# A nanobody against a helical face of a DUF5333 protein

The surface this nanobody covers is mostly helical, with a leucine-rich patch, a pocket lined partly by small nonpolar residues, and a stretch rich in aspartates. It belongs to a DUF5333 domain-containing protein from Rhodobacterales.

Target sequence: MTLRPLCLTLAALLTSAPAFADLKDERRISEGLITVGIAYEISEVCPDISARKIRGLRYLLALKSAASGLGYSSDEIDAYIDDDVEKDRLEVIARQRLAALGARKGDVAAHCAVGRAQVAQDTQVGRLLNPR

Starting nanobody (VHH): EVQLVESGGGLVQPGGSLRLSCTTSTSLAFILRMGWYRQAPGKQRELVASISSRGSTDYADSMKGRFTISRDNARNTVFLEMNNLTTEDTAVYYCNAKLFSFPSFNTDYWGQGTQVTVSS

Co-folded model of the target and the binder:
Amino acid sequence: MTLRPLCLTLAALLTSAPAFADLKDERRISEGLITVGIAYEISEVCPDISARKIRGLRYLLALKSAASGLGYSSDEIDAYIDDDVEKDRLEVIARQRLAALGARKGDVAAHCAVGRAQVAQDTQVGRLLNPR
Amino acid sequence: EVQLVESGGGLVQPGGSLRLSCTTSTSLAFILRMGWYRQAPGKQRELVASISSRGSTDYADSMKGRFTISRDNARNTVFLEMNNLTTEDTAVYYCNAKLFSFPSFNTDYWGQGTQVTVSS
Repeated sequence: MTLRPLCLTLAALLTSAPAFADLKDERRISEGLITVGIAYEISEVCPDISARKIRGLRYLLALKSAASGLGYSSDEIDAYIDDDVEKDRLEVIARQRLAALGARKGDVAAHCAVGRAQVAQDTQVGRLLNPR
Repeated sequence: EVQLVESGGGLVQPGGSLRLSCTTSTSLAFILRMGWYRQAPGKQRELVASISSRGSTDYADSMKGRFTISRDNARNTVFLEMNNLTTEDTAVYYCNAKLFSFPSFNTDYWGQGTQVTVSS
């Protein structure tokens, strides 16, 4: 009786240095910041919904940790989040997504409705909000 | 939650020196950059110097060599050493802190400003 265990090659442990990537191209990071922007806009526009400050900061720190895990230095990460041009670009995207959800600029009631729906659906946006 | 406490402005003679300081008191936030801007009457506010949390500095060209920005990481305090002052340096100097926080992850905060006057 010869049981030979399947020999899994450990080639999966071969690490390749990443090509010189740019944080602007890291969709997980940018999508996370857009999520923050959507929650921020809802909390600013809707008087009945506030931002969860502690949970929000933890989420932002998790995004920084994810960027560090991708091989970016602290200086690169801080330069990215300090970049006002990139912040403005992400804010435009956040506004567009809010509009697609039915919350057009200037519509307070629609922002409140979107925020409550996000909370009820337990989305990442909803987890950053505290409805009253 | 964010407080900026400035000091060090005043009246000085040409060729003199001043040291400005600014302390940021924060909770649930991280400091990305601190720095100084100035605004003379009728002029736009302009960068004087800034320093990142990692110590990287940026100076306006006209201030380079005369002004030195530094920081005390433990106290969230930034200093501006201003030497060889001229009447052209007369302005209101504003402390700036750019914070990483929630819900707005990249937000500038400004001090009330401190007057620096260089005259004989």

All structures and shifts in binding here come from computation, not experiment. Residues are numbered sequentially along each chain, not by an antibody scheme.

At the start, the binder's CDR3 loop sets Phe100 against the leucine patch and Phe102 in the pocket. CDR1 meets the patch through Phe30, while the binder's Arg33, Arg54 and Lys98 form salt bridges with target aspartates. Each variant is made from the running best and compared with it.

## The leucine patch and the pocket rim

What does F100L do in CDR3?

Result: Predicted binding is improved. Leu100 keeps the phenylalanine's contacts with the target's Leu60, Leu61, Lys64 and Ile81 and adds Leu57, suggesting that a branched aliphatic chain fits this patch better than a flat ring. Elsewhere, the binder's Ser52 gains a hydrogen bond to the target's Asp75, while salt bridges to the target's Asp75 and Asp84 disappear. F100L is carried forward.

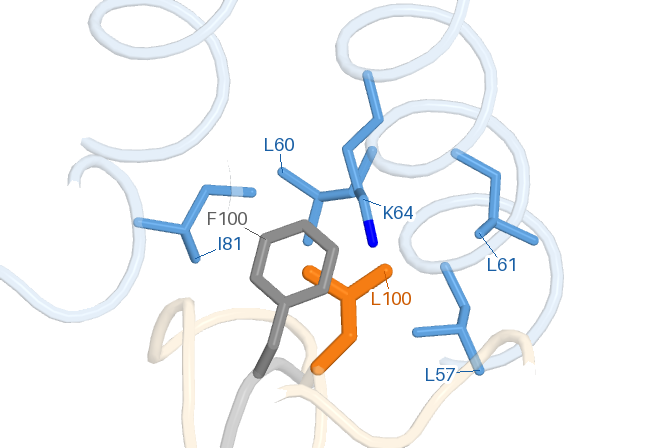
F100L, with the old side chain in gray, the new one in orange, and target residues Leu57, Leu60, Leu61, Lys64 and Ile81 in blue. Only one of the repeated predictions is pictured each time, with dashes for its possible hydrogen bonds; the description keeps to bonds found in a majority of the models.

How do F30Y in CDR1 and P103K in CDR3 fare together?

Result: The pair underperforms in silico. Tyr30 keeps the target's Leu57 but loses Leu61, and Lys103 keeps the proline's contact with the target's Tyr40 but loses Ala51. Both side chains become more polar, and this variant alone cannot assign the cost to either. The pair is set aside.

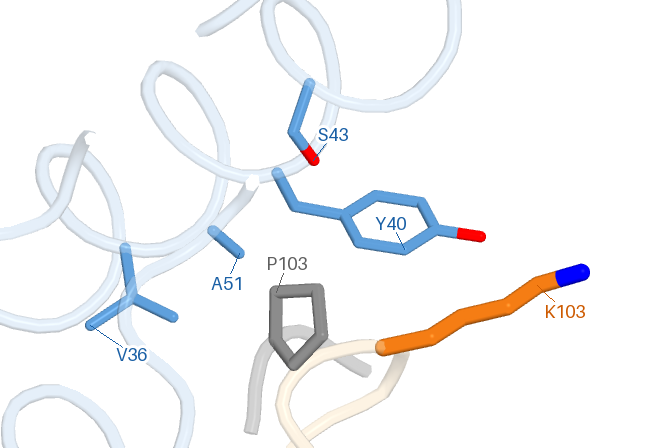
P103K beside the target's Val36, Tyr40, Ser43 and Ala51.

What happens when F30L replaces the CDR1 ring with an aliphatic chain?

Result: This mutation is predicted to boost binding. Phe30 lies against the target's Leu57 and Leu61, whereas Leu30 reaches only Leu57. Leucine suits a nonpolar surface, but the contacts do not explain the gain. F30L joins the running best.

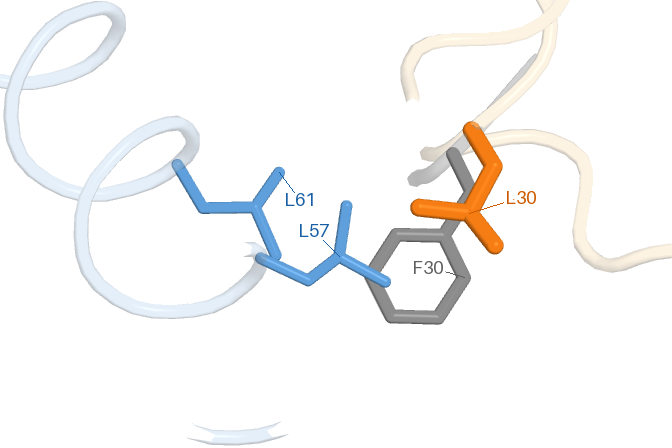
F30L with the target's Leu57 and Leu61.

Does A29V, which adds bulk in CDR1, make a difference?

Result: Predicted binding is essentially unchanged. Alanine and valine both only graze the target's Leu61 and Lys64, so the extra methyl groups probably find little to bury. Contact between the binder's Leu100 and the target's Lys64, which comes and goes among the models, appears here. Ala29 stays.

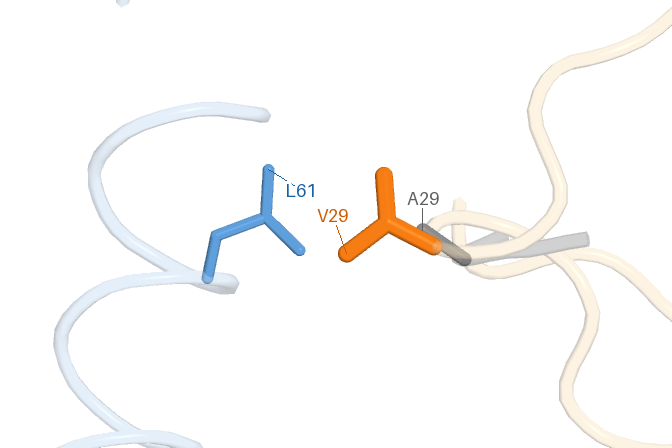
A29V near the target's Leu61.

What comes of placing an amide in CDR3 with P103Q?

Result: The variant performs about as well as the running best in silico. Gln103 still rests on the target's Tyr40 and now hydrogen-bonds to it, but gives up Ala51. The binder's Phe102 gains the target's Ala39 while losing Arg52 and Lys53. Gains and losses may cancel, and the mutation is not kept.

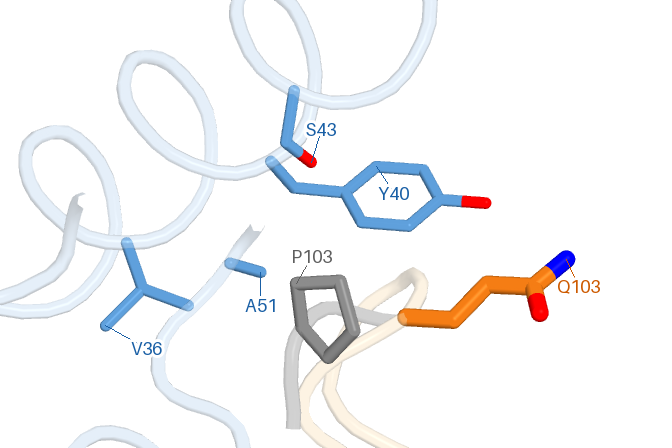
P103Q among target residues Val36, Tyr40, Ser43 and Ala51.

## The acidic stretch and the pocket rim

How does the binder respond to L32N in CDR1?

Result: It is expected to be a far weaker binder. Leu32 sits against the target's Asp78 and Ile81, but with asparagine the nanobody cannot be placed reliably on the target. The two side chains are similar in size, so leucine's nonpolar surface and shape are probably what matter, even beside an acidic residue. Leu32 stays.

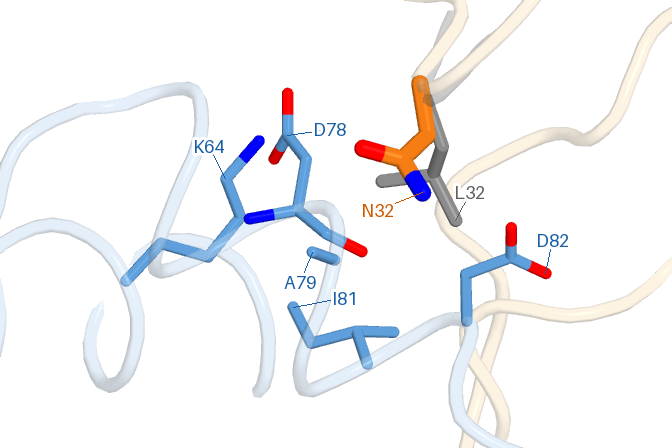
L32N, laid onto the earlier design's pose, with the target's Lys64, Asp78, Ala79, Ile81 and Asp82.

What does P103K do on its own?

Result: It leaves predicted binding about where it was. Lys103 touches the target's Tyr40 but not Ala51 and forms no salt bridge, so its charge has no evident partner. This hints that F30Y caused the earlier pair's loss, although the background now differs at position 30. The running best keeps Pro103.

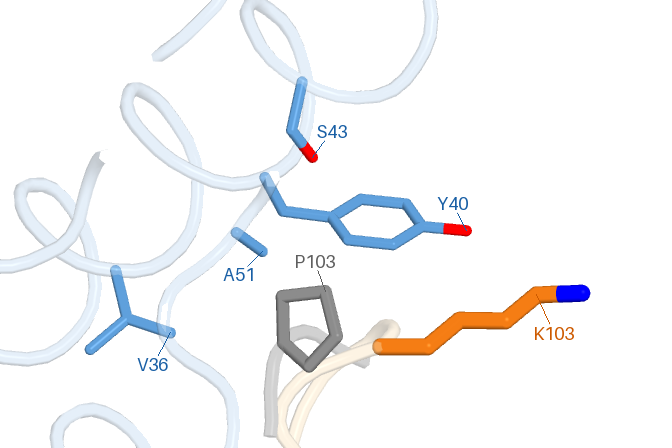
P103K and the target's Val36, Tyr40, Ser43 and Ala51.

And if P103K is combined with N106T, further along CDR3?

Result: This combination outperforms the running best in silico. Where Asn106 hydrogen-bonds to the backbone of the target's Ile81, Thr106 nestles against Ile81 and Asp82 and hydrogen-bonds to Asp82 and Lys87. Lys103 again rests on the target's Tyr40. Since P103K alone is neutral, the gain points to threonine, whose methyl and hydroxyl groups plausibly suit this partly nonpolar, partly charged spot. Both mutations are carried forward.

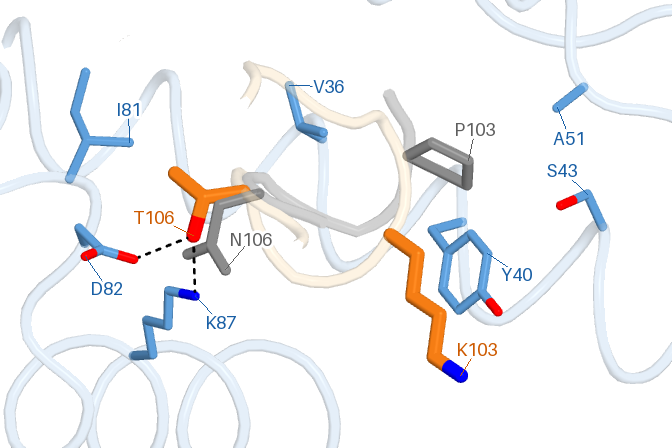
N106T and P103K with target residues including Tyr40, Ala51, Ile81, Asp82 and Lys87.

## Where CDR3 and CDR1 meet the helices

What is the effect of shortening neighboring CDR3 side chains with L100A and S101G?

Result: Predicted binding is sharply reduced. In the running best, Leu100 covers the target's Leu60, Leu61 and Lys64, while Ser101 only brushes Leu57 and Leu60. The variant has no dependable bound model. Lost hydrophobic contact is a likely cause, but glycine may also loosen the loop. Neither mutation is kept.

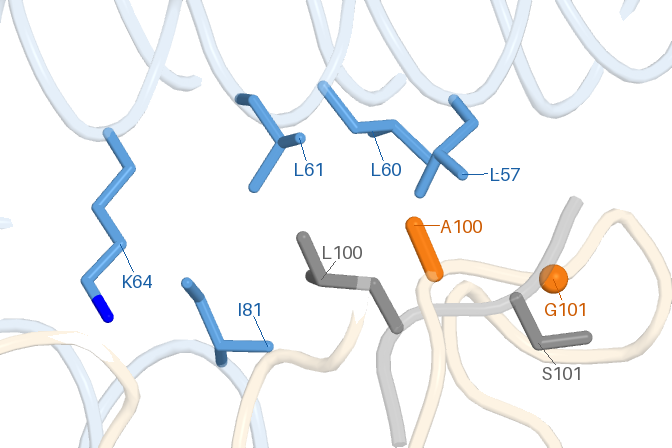
L100A and S101G facing the target's Leu57, Leu60, Leu61, Lys64 and Ile81.

How about L100G together with S104A, also in CDR3?

Result: These mutations are predicted to impair binding severely, and the binder's placement becomes uncertain. Gly100 offers no side chain to the leucine patch. Ser104 hydrogen-bonds to the target's Glu91 and, through its backbone, to Lys87, and alanine lacks the hydroxyl for the Glu91 bond. Either loss could matter, and the variant is dropped.

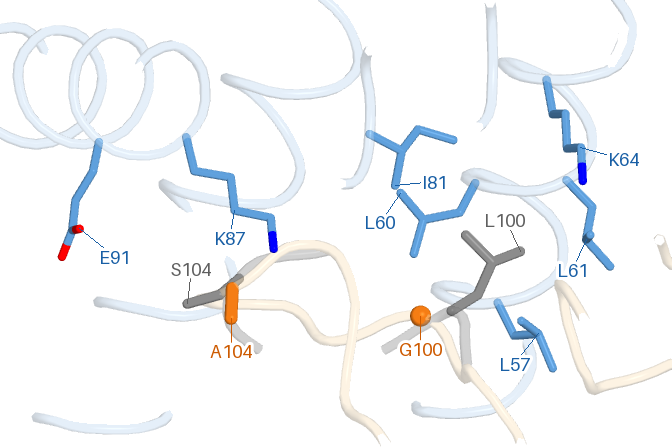
L100G and S104A with target residues including Leu60, Leu61, Lys87 and Glu91.

What follows from L32V in CDR1 plus S101L in CDR3?

Result: The variant underperforms by a wide margin in silico, with no trustworthy bound arrangement. Valine is nonpolar but shorter than Leu32, and may not reach the target's Asp78. Leu101 may crowd the target's Leu57 and Leu60, which serine merely skims. The two effects cannot be separated, and the running best stands.

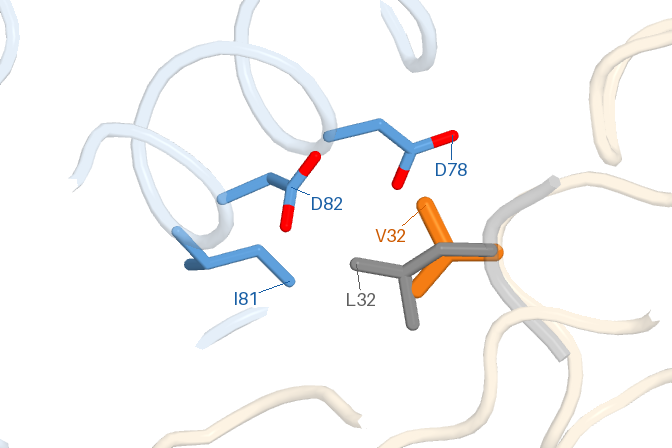
L32V next to the target's Asp78, Ile81 and Asp82.

## The pocket and the surrounding helical face

Does removing a CDR3 charge with K103V matter?

Result: Binding is predicted to stay about the same. Valine leans on the target's Tyr40 as lysine does, though the binder's Phe102 loses touch with the target's Lys53 and Leu128. Proline, glutamine, lysine and valine all reach this tyrosine, suggesting a tolerant rim position. Lys103 remains.

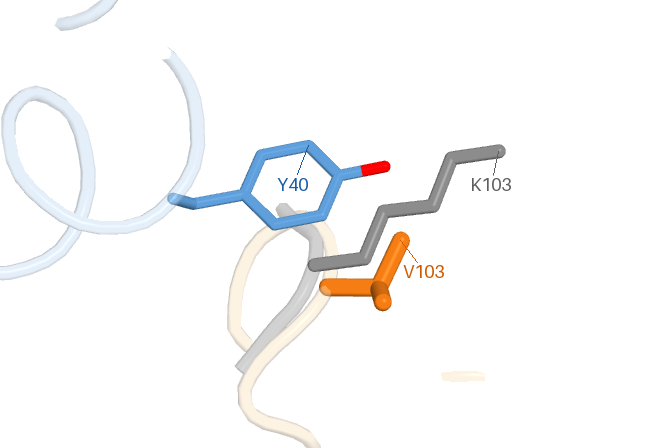
K103V beside the target's Tyr40.

What does a larger CDR3 ring, F102W, bring?

Result: Predicted binding shows no clear change. Trp102 meets the same target residues as phenylalanine: Val36, Ala39, Tyr40, Ala51, Lys53, Gly56 and Leu128. The pocket appears to accept the larger ring without rewarding it. A new hydrogen bond from the binder's Ser56 to the target's Asp75 brings no evident benefit, and Phe102 stays.

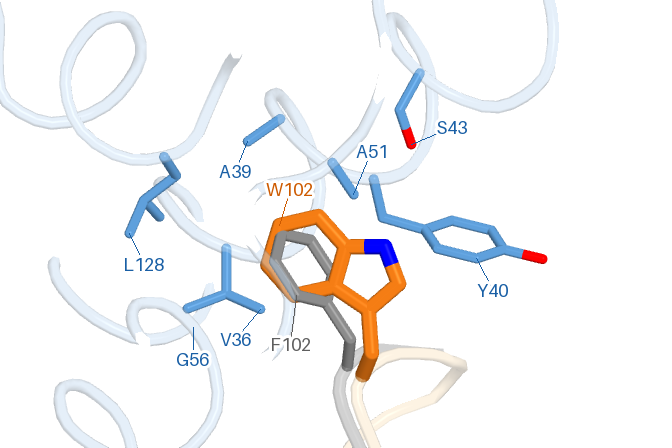
F102W among the target's Val36, Ala39, Tyr40, Ser43, Ala51, Gly56 and Leu128.

How do L32S in CDR1 and L100K in CDR3 perform as a pair?

Result: They are predicted to diminish binding greatly, and no convincing complex emerges. Serine removes most of the side chain that rests on the target's Asp78. Lysine brings a positive charge to the target's Leu60 and Leu61, close to its Lys64, where poor burial and repulsion are both plausible. Either mutation could be responsible, and both are discarded.

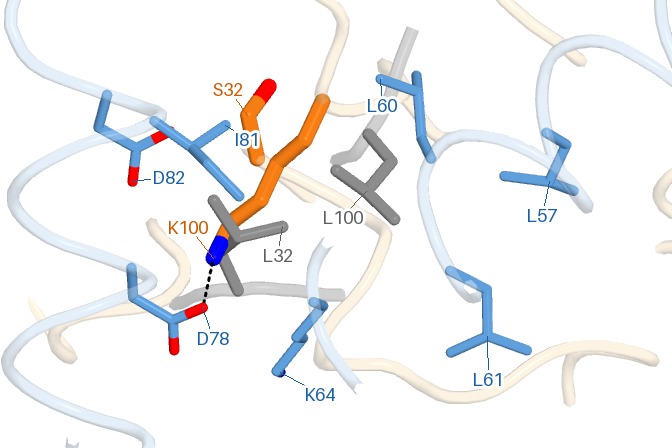
L100K and L32S with target residues including Leu60, Leu61, Lys64, Asp78 and Ile81.

What happens with F102A and T106V, both in CDR3?

Result: A much weaker binder is expected, and its position on the target is unresolved. Ala102 is too small to fill the pocket between the target's Val36, Tyr40 and Ala51. Val106 keeps threonine's shape but lacks the hydroxyl for hydrogen bonds to the target's Asp82 and Lys87. Both losses may contribute, and neither mutation is adopted.

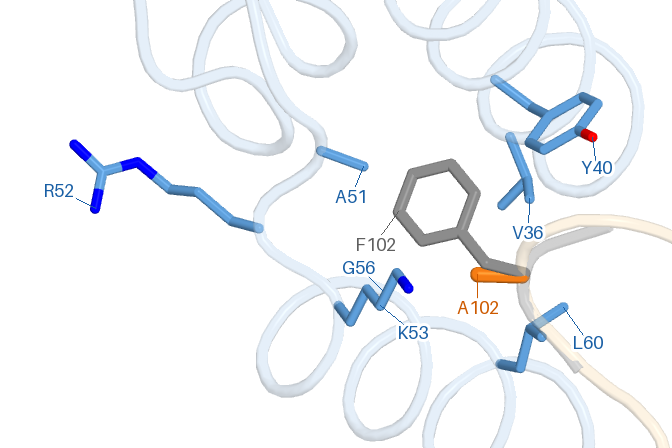
F102A, laid onto the earlier design's pose, with target residues including Val36, Tyr40, Ala51 and Gly56.

What do L30Y and M34G do together in CDR1?

Result: The pair is predicted to improve binding. Tyr30 spans the target's Leu57 and Leu61, where leucine reaches only Leu57. Neither Met34 nor Gly34 makes steady contact with the target, so any effect there is probably indirect, perhaps through loop shape. Elsewhere, the binder's Ser53 gains a hydrogen bond to the target's Asp78, its Phe105 reaches the target's Leu90, and its Thr106 backbone bonds to the target's Lys87. Tyr30 also appears in an earlier pair that underperforms, so its value may depend on context, and neither mutation can be credited alone. Both are kept.

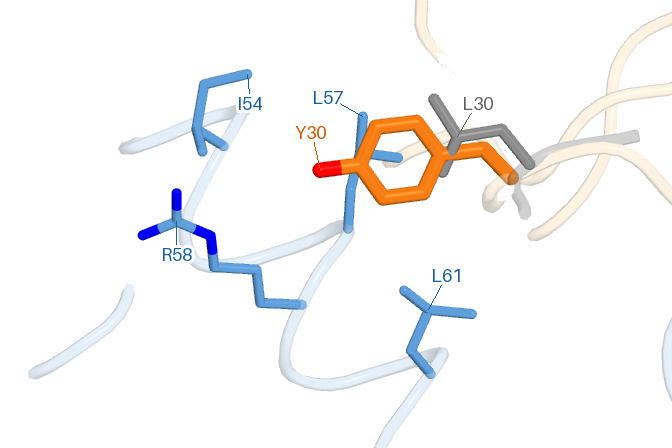
L30Y with the target's Ile54, Leu57, Arg58 and Leu61.

## The whole interface

The best design overall carries F30Y, M34G, F100L, P103K and N106T. It far outperforms the starting nanobody in silico, and its interface is modelled with confidence.

Final sequence: EVQLVESGGGLVQPGGSLRLSCTTSTSLAYILRGGWYRQAPGKQRELVASISSRGSTDYADSMKGRFTISRDNARNTVFLEMNNLTTEDTAVYYCNAKLLSFKSFTTDYWGQGTQVTVSS

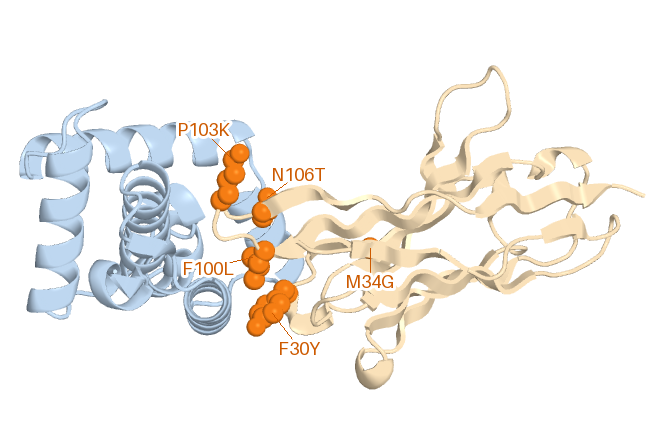
The final complex, with the target in pale blue, the binder in pale orange, and side chains that differ from the start as orange spheres.

The predictions favor a binder with hydrophobic anchors in CDR3. Leucine is preferred to phenylalanine at position 100, against the target's Leu60 and Leu61. An aromatic ring at 102, phenylalanine or tryptophan, fills the pocket. The binder's Phe105, never varied, covers the target's Leu33, Val36, Lys87 and Leu90. In CDR1, they favor leucine at 32 and, at 30, either leucine or tyrosine paired with Gly34.

Along the charged stretch, they favor threonine at 106, which combines nonpolar contact with hydrogen bonding. The best design also has Ser104 bonded to the target's Glu91 and Lys98 in a salt bridge with the target's Asp82. Binder positions 29 and 103 tolerate the single mutations tried.

The predictions argue most directly against a polar residue such as asparagine at 32. They also disfavor variants that shrink or charge position 100, remove the ring at 102, or strip the hydroxyl from 104 or 106, although each of those warnings rests on paired mutations.